The target was a PAS domain-containing protein from Cytophagales.

Target sequence: MQEYAISLPREDVRLLEALAMEKGWRHSWNFEEKIFRQKKTILVTDTNQQIVFASNSLYEMAGYFPTEVLGKTPHLFQGPETSTEVKAHIRNAIVQQQPFTGTLTNYKKNKSLYNCSIEGFPVFNKKGELMNYIAFETALP

Starting minibinder sequence: MTEEERRERVAALEEAGRYLIRQLAESGGSSRRSRRFYRRMYDAYARALGLEDQPPSPEIEEFLRR

Here is the predicted structure of the unmutated complex.
């Protein structure tokens, strides 16, 4: 258990770098800073909002292993307490291919609530085509 | 890890593997670089679940081999 604790976030960084290469991303982030210093949980979706990557800290934040969310949409984290207004704001930004920030009330796998601070960005390839959205997330106290 | 917990993790890994196979197919098929990337994702997820030594289903084993 303990010998895997440091290797999991390192592997997340390596996988994100490899994903950026696989999708031909025009822009890149310092994933080491995001994961190790800023302690972000990272989700990447495709243009149909299906999750193609989730960092391992998702388990601590939301109770889901990354394997459980692949191919699903971020709608799986939402429920009756999730603000319709915040959801609409995020949806509009996605339609307009714009970045967004916000706080969303989410549901863990066990159905308890957590407030999630989200910074989302559209990600284009070198030809200027939208490939993905990336979200940097933190659970708020 | 309980036996029930292991079964849930195996099921999740198998579903993730099938998703990754579909992603490779949708990426235009079979470039060695793309196959290597999706295999790497599968291996990382298996490791995170403590299932490195779990034999995958035949469909996923074929994907991982090539």
């Amino acid at each position: 258990m303990q010998e895997y604790a440091i290797s999991l976030p390192r592997e997340d960084v390596r996988l994100l770098e490899a994903l950026a290469m696989e999708k031909g991303w025009r822009h890149s982030w310092n994933f080491e800073e995001k994961i190790f210093r800023q302690k972000k949980t990272i989700l990447v979706t495709d243009t149909n909002q299906q999750i193609v990557f989730a960092s391992n800290s998702l388990y601590e934040m939301a109770g889901y292993f990354p394997t459980e969310v692949l191919g699903k949409t971020p709608h799986l984290f939402q429920g009756p307490e999730t603000s319709t207004e915040v959801k609409a704001h995020i949806r509009n930004a996605i339609v307009q291919q714009q970045p967004f920030t916000g706080t969303l009330t989410n549901y863990k796998k066990n159905k308890s609530l957590y407030n999630c601070s989200i910074e989302g960005f559209p990600v284009f390839n070198k030809k200027g085509e939208l490939m993905n959205y990336i979200a940097f997330e933190t659970a708020l106290p | 890890m309980t036996e029930e917990e292991r079964r849930e993790r195996v099921a999740a890994l198998e579903e993730a593997g099938r998703y990754l196979i579909r992603q490779l197919a949708e990426s235009g098929g079979s470039s060695r670089r793309s196959r290597r990337f999706y295999r790497r994702m599968y291996d990382a997820y298996a490791r995170a679940l403590g299932l490195e030594d779990q034999p995958p289903s035949p469909e996923i084993e074929e994907f991982l081999r090539r």

Every structure and effect described here came from computational prediction rather than measurement.

In the first round, the sequence containing Ala44→Ser was predicted to bind the target more tightly, and it became the parent sequence. On the binder's second helix, Ala44 had rested against target Glu11 and Leu15. Serine kept only the Glu11 contact, while binder Met41 gained one with target Phe53. A small polar group may have been a better neighbour for the glutamate.

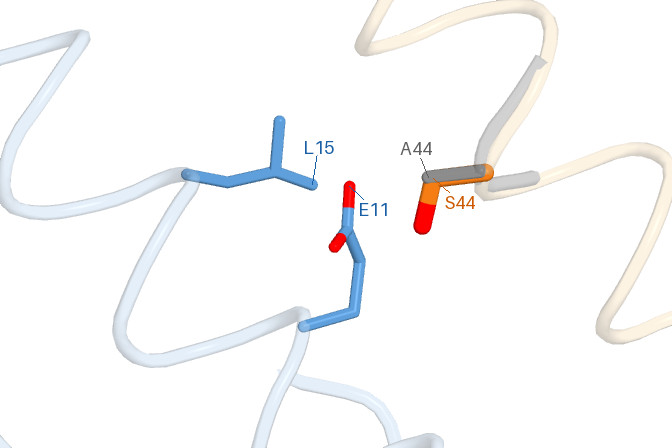
Ala44→Ser, with the old side chain in gray, the new one in orange, and target Glu11 and Leu15 in blue. These views use one predicted model apiece and draw its polar contacts as dashes; only those that persist from model to model count as bonds in the text.

Following Tyr19→Phe, the complex showed improved predicted binding, and this change was also kept. The tyrosine, on the first helix, had lain against target Val52, Leu70 and Gly71. Phenylalanine held these and added Gln50 and Ile51, while binder Ala16 and Leu20 settled onto target Leu70. Removing the hydroxyl probably let the ring sit more snugly on this largely nonpolar patch.

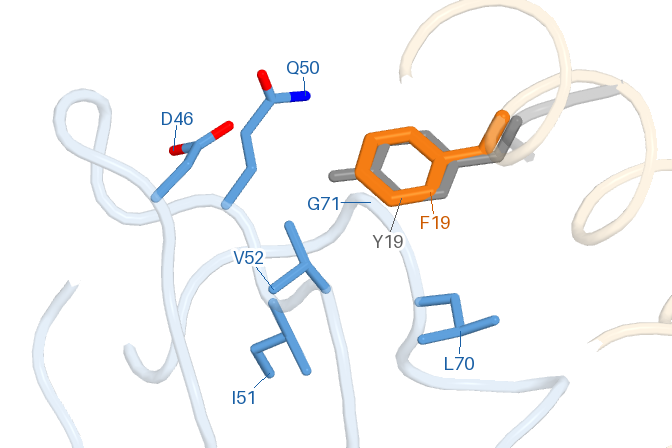
Tyr19→Phe among target Gln50, Ile51, Val52, Leu70 and Gly71.

Once Arg40→Ile + Ala48→Asp was in place, the binder was expected to bind more loosely, so the parent sequence stood. On the second helix, isoleucine gave up arginine's salt bridge to target Glu11 and only grazed Leu15. Aspartate hydrogen-bonded to target Asn56, which alanine had scarcely reached, but binder Met41 and Tyr45 lost their respective contacts with target Phe53 and Ala54. Neither change could be blamed alone.

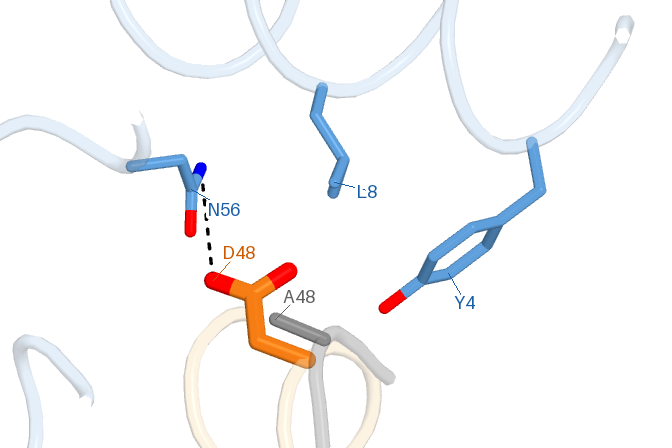
Ala48→Asp near target Tyr4, Leu8 and Asn56.

The sequence containing Ala16→Leu bound far more loosely in the prediction and was dropped. Alanine had fitted against target Thr67 and Leu70, whereas leucine touched only Leu70. Its neighbours on the first helix suffered too, Phe19 losing target Gln50 and Ile51, and Leu20 losing target Leu70. The larger side chain seemed to wedge the helix away from the surface.

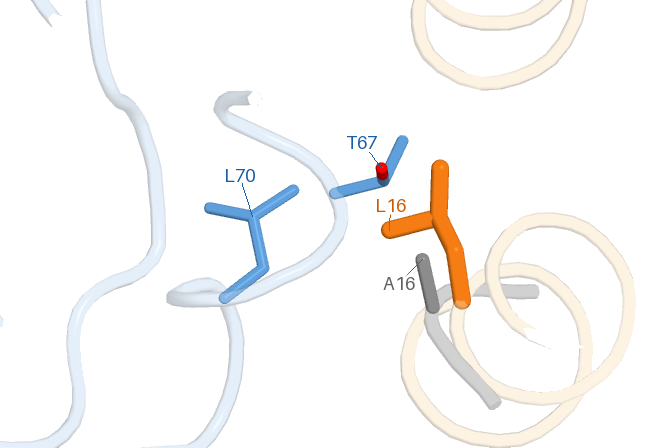
Ala16→Leu beside target Thr67 and Leu70.

Following Ala16→His + Arg40→Phe, modelled binding was severely impaired, and both changes were discarded. Histidine lost target Thr67, and binder Phe19 slipped off target Ile51 and Leu70. Phe40 lay along target Arg14, Leu15 and Ala18 but could not replace the salt bridge to Glu11. Crowding at position 16 was again plausible, although the phenylalanine may have contributed.

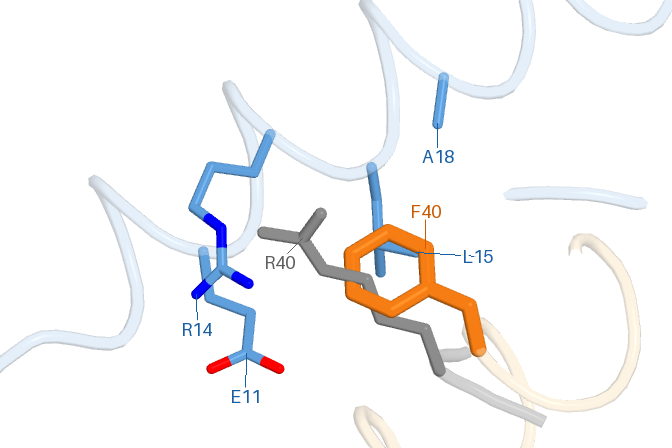
Arg40→Phe with target Glu11, Arg14, Leu15 and Ala18.

With Phe19→Lys introduced, the binder was predicted to hold the target much more loosely, and phenylalanine stayed. Lysine hydrogen-bonded to the backbone of target Leu70 and still touched Gly71, but abandoned Gln50, Ile51 and Val52. A flexible, charged chain was apparently a poor substitute for a broad ring over this nonpolar stretch of strand.

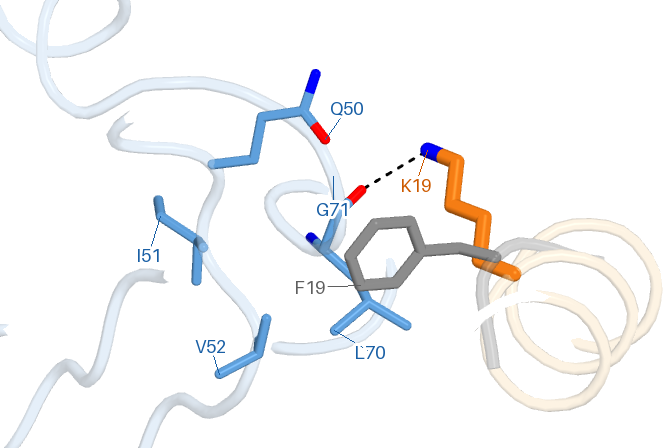
Phe19→Lys with target Gln50, Ile51, Val52, Leu70 and Gly71.

The sequence containing Met41→Tyr was computed to bind more loosely and was set aside. From the second helix, methionine had contacted target Phe53. Tyrosine also reached Leu15 and Val52 and hydrogen-bonded to the backbone of Val52 and Phe53, while binder Leu20 lost target Leu70. The richer local contacts did not explain the decline, though fitting a rigid ring here may have disturbed packing elsewhere.

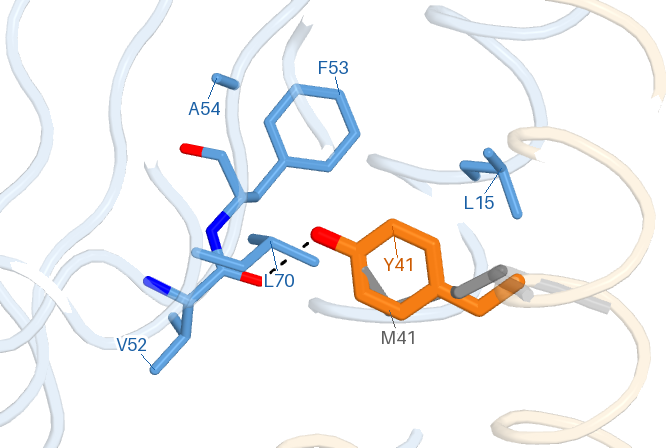
Met41→Tyr among target Leu15, Val52, Phe53, Ala54 and Leu70.

Following Phe19→Met, the complex showed weaker predicted binding, and the parent sequence was retained. Of the whole patch the ring had covered, methionine merely brushed target Gly71, and binder Ala16 and Leu20 came away from target Leu70. Hydrophobicity alone seemed insufficient here, and the ring's flat shape probably mattered too.

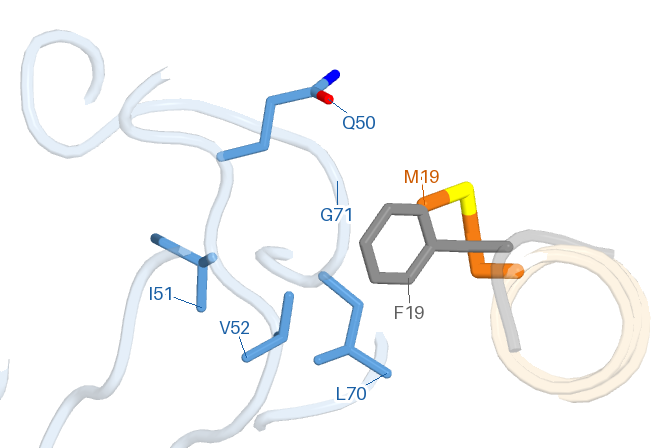
Phe19→Met with target Gln50, Ile51, Val52, Leu70 and Gly71.

Once Ala16→His + Phe37→Val was made, the binder was expected to bind far more loosely, and the pair was rejected. In the parent sequence, Ala16 had met target Thr67 and Leu70, and Phe37, on the second helix, had covered target Ala18, Leu19 and Glu22. The variant could not be placed reliably on the target, so its contacts offered no explanation.

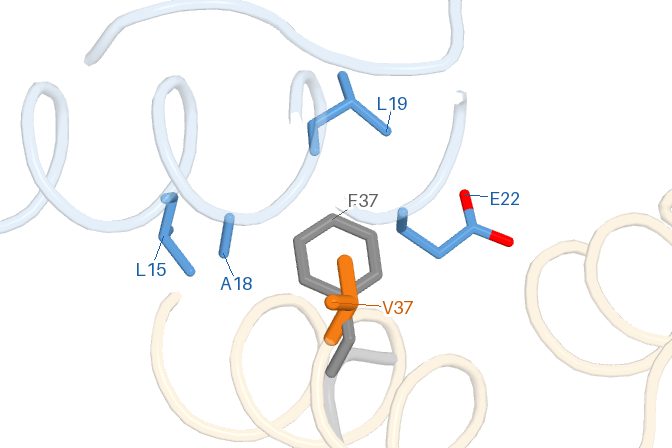
Phe37→Val shown with target Leu15, Ala18, Leu19 and Glu22.

The sequence containing Arg40→Lys + Met41→Asn was modelled as binding much more loosely and went no further. Lysine kept the positive charge but lost the salt bridge to target Glu11, and asparagine lost methionine's contact with target Phe53. Both only skimmed target Leu15. Putting a polar amide into nonpolar surroundings may have been costly, but this round did not separate the two changes.

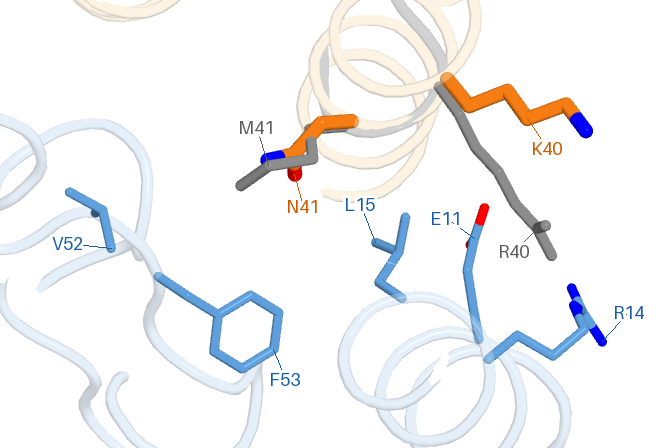
Arg40→Lys + Met41→Asn with target Glu11, Arg14, Leu15, Val52 and Phe53.

Following Tyr45→His + Gln54→Leu, predicted binding improved, and this variant became the parent sequence. On the second helix, histidine preserved tyrosine's packing against target Pro66, Thr67 and Leu70, and traded a hydrogen bond to the backbone of target Ala54 for one to Thr67. Binder Met41 also gained target Leu15. Binder position 54, in a loop, made no lasting contact before or after, so histidine was the likelier contributor, though it was never tested alone.

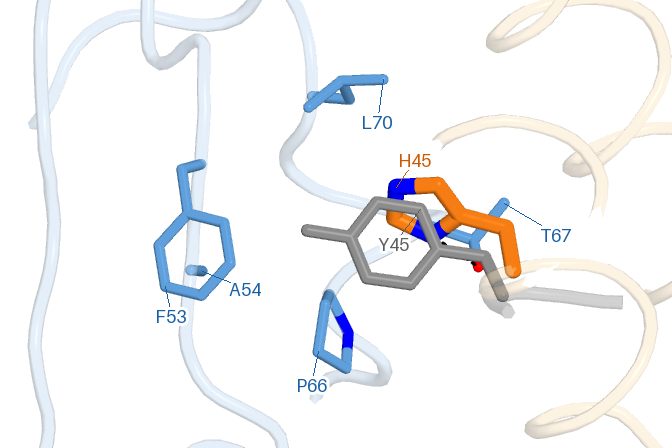
Tyr45→His among target Phe53, Ala54, Pro66, Thr67 and Leu70.

With Arg40→Leu in place, the binder was predicted to bind about as before, and arginine was retained. Leucine kept the contact with target Leu15, giving up the salt bridge to Glu11 but also removing a positive charge from beside target Arg14. These effects may have cancelled, perhaps helped by a new hydrogen bond from binder Ser44 to target Glu11.

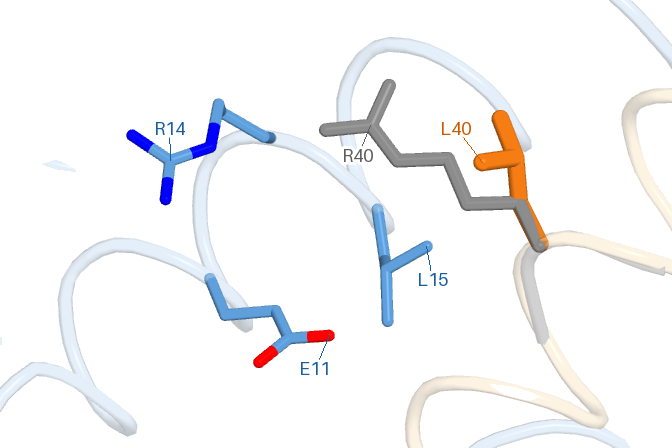
Arg40→Leu beside target Glu11, Arg14 and Leu15.

The sequence containing Leu13→Gln + Phe37→Val was computed to bind more loosely and was not kept. Position 13, on the first helix, hardly reached target Thr67 with either side chain. Valine held target Ala18 and Glu22 but fell short of Leu19, and binder His45 lost its hydrogen bond to target Thr67. Reduced coverage of the target helix was a plausible cause, although the glutamine could not be excluded.

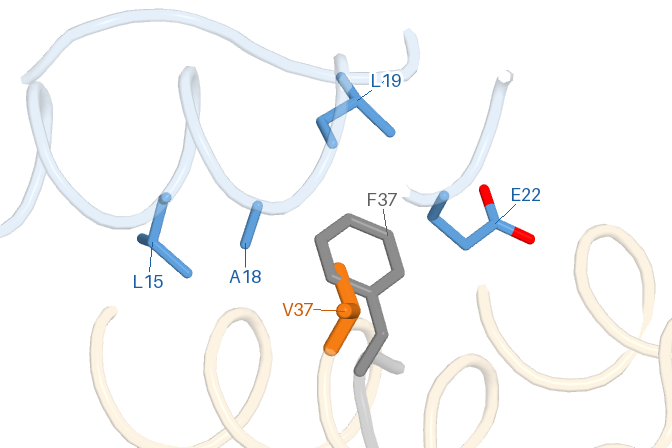
Phe37→Val beside target Leu15, Ala18, Leu19 and Glu22.

Following Arg33→Leu, modelled binding was essentially unchanged, and the parent sequence stood. Arg33, on the second helix, had formed a salt bridge with target Glu22 in the starting design but no longer had a stable partner. Leucine found none either, which probably explained the indifference.

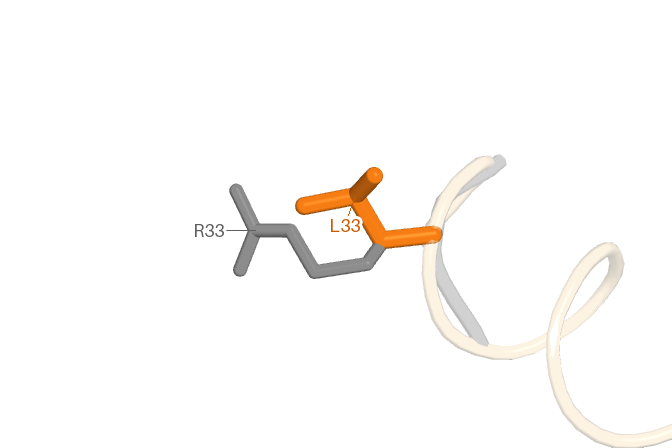
Arg33→Leu, with no target residue near enough to be drawn.

Once Glu26→Arg was introduced, the binder was expected to bind much as before, and the change was not carried forward. Glutamate, on the first helix, had made no consistent contact, whereas arginine formed a salt bridge with target Asp46. Meanwhile binder Met41 lost target Leu15 and Phe53, so lost packing may have offset the new charge pair.

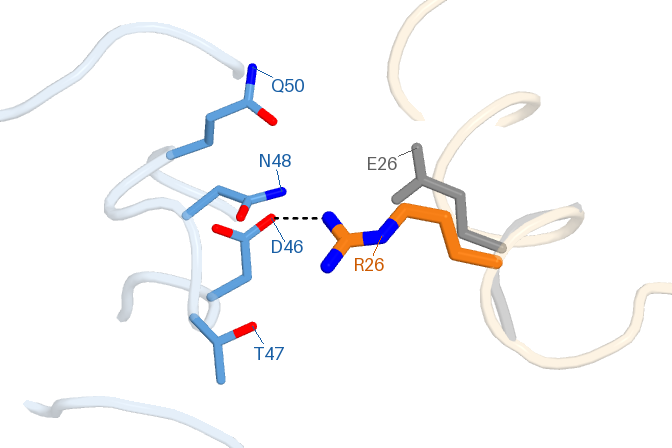
Glu26→Arg near target Asp46, Thr47, Asn48 and Gln50.

The sequence containing Leu49→Gln bound with about the same predicted tightness, and leucine stayed. At the end of the second helix, it had touched target Phe65 and Thr67, and glutamine kept only Phe65. Binder Ala12 and Ala16 picked up target Thr67 while binder Leu20 and Met41 lost contacts, suggesting a rearrangement with little net cost.

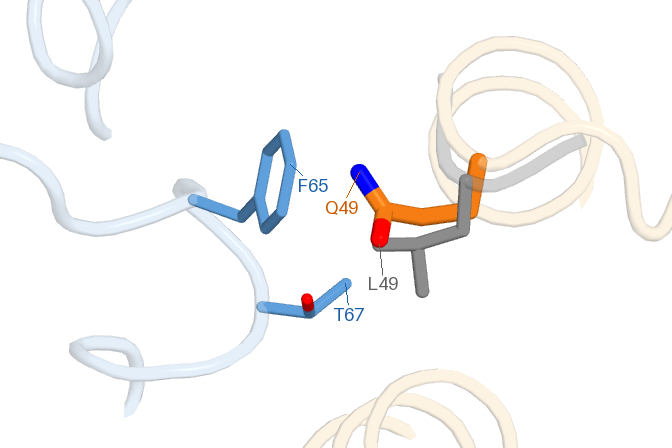
Leu49→Gln beside target Phe65 and Thr67.

Following Phe19→Gln + Ser34→Tyr, the complex showed greatly impaired predicted binding, and neither change was kept. Glutamine stayed against target Leu70 and Gly71 but lost Gln50 and Val52. On the second helix, tyrosine replaced serine's hydrogen bond to target Glu22 with simple packing. The result agreed with the earlier losses of the ring at position 19, though tyrosine's share remained unknown.

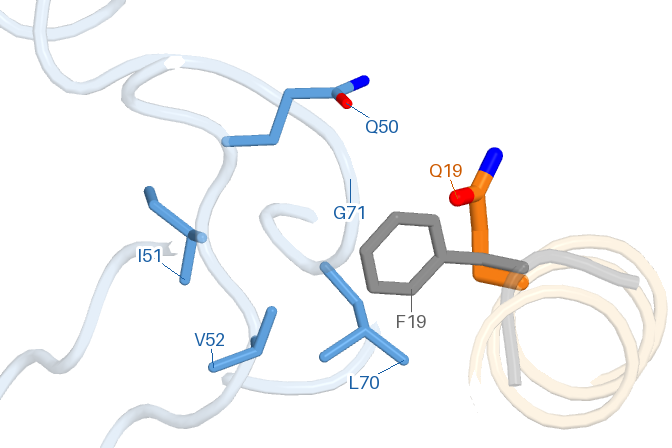
Phe19→Gln with target Gln50, Ile51, Val52, Leu70 and Gly71.

The best design overall carried Tyr19→Phe + Ala44→Ser + Tyr45→His + Gln54→Leu. It was predicted to bind far better than the starting sequence, with a confidently modelled interface.

Final sequence: MTEEERRERVAALEEAGRFLIRQLAESGGSSRRSRRFYRRMYDSHARALGLEDLPPSPEIEEFLRR

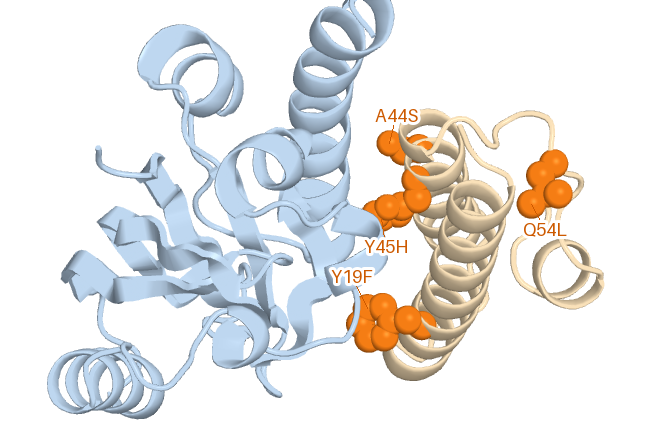
The final complex, with the target in pale blue, the binder in pale orange and the side chains that differ from the start as orange spheres.

Taken together, the predictions favored a binder whose first helix lay close against the target patch around Val52 and Leu70. Phenylalanine at binder position 19 did better there than tyrosine, methionine or lysine, with small Ala16 and nonpolar Leu20 beside it. On the second helix, they favored flexible, nonpolar Met41 against target Leu15 and Phe53, and serine over alanine at 44. On the evidence of paired changes only, they also favored a large ring at 37 over target Ala18 and Leu19, and a histidine at 45 able to hydrogen-bond to target Thr67.

Polar contacts surrounded this core, joining binder Glu15 to target Lys72, Ser34 to Glu22, Tyr38 to Lys23, and Arg40 and Arg47 to Glu11. Adding a salt bridge at 26 or removing one with leucine at 40 made little predicted difference, as did the changes at 33 and 49. The things to avoid, by these predictions, were bulk at 16, loss of the ring at 19, and probably tyrosine-sized or polar side chains at 41, even where a change brought new hydrogen bonds.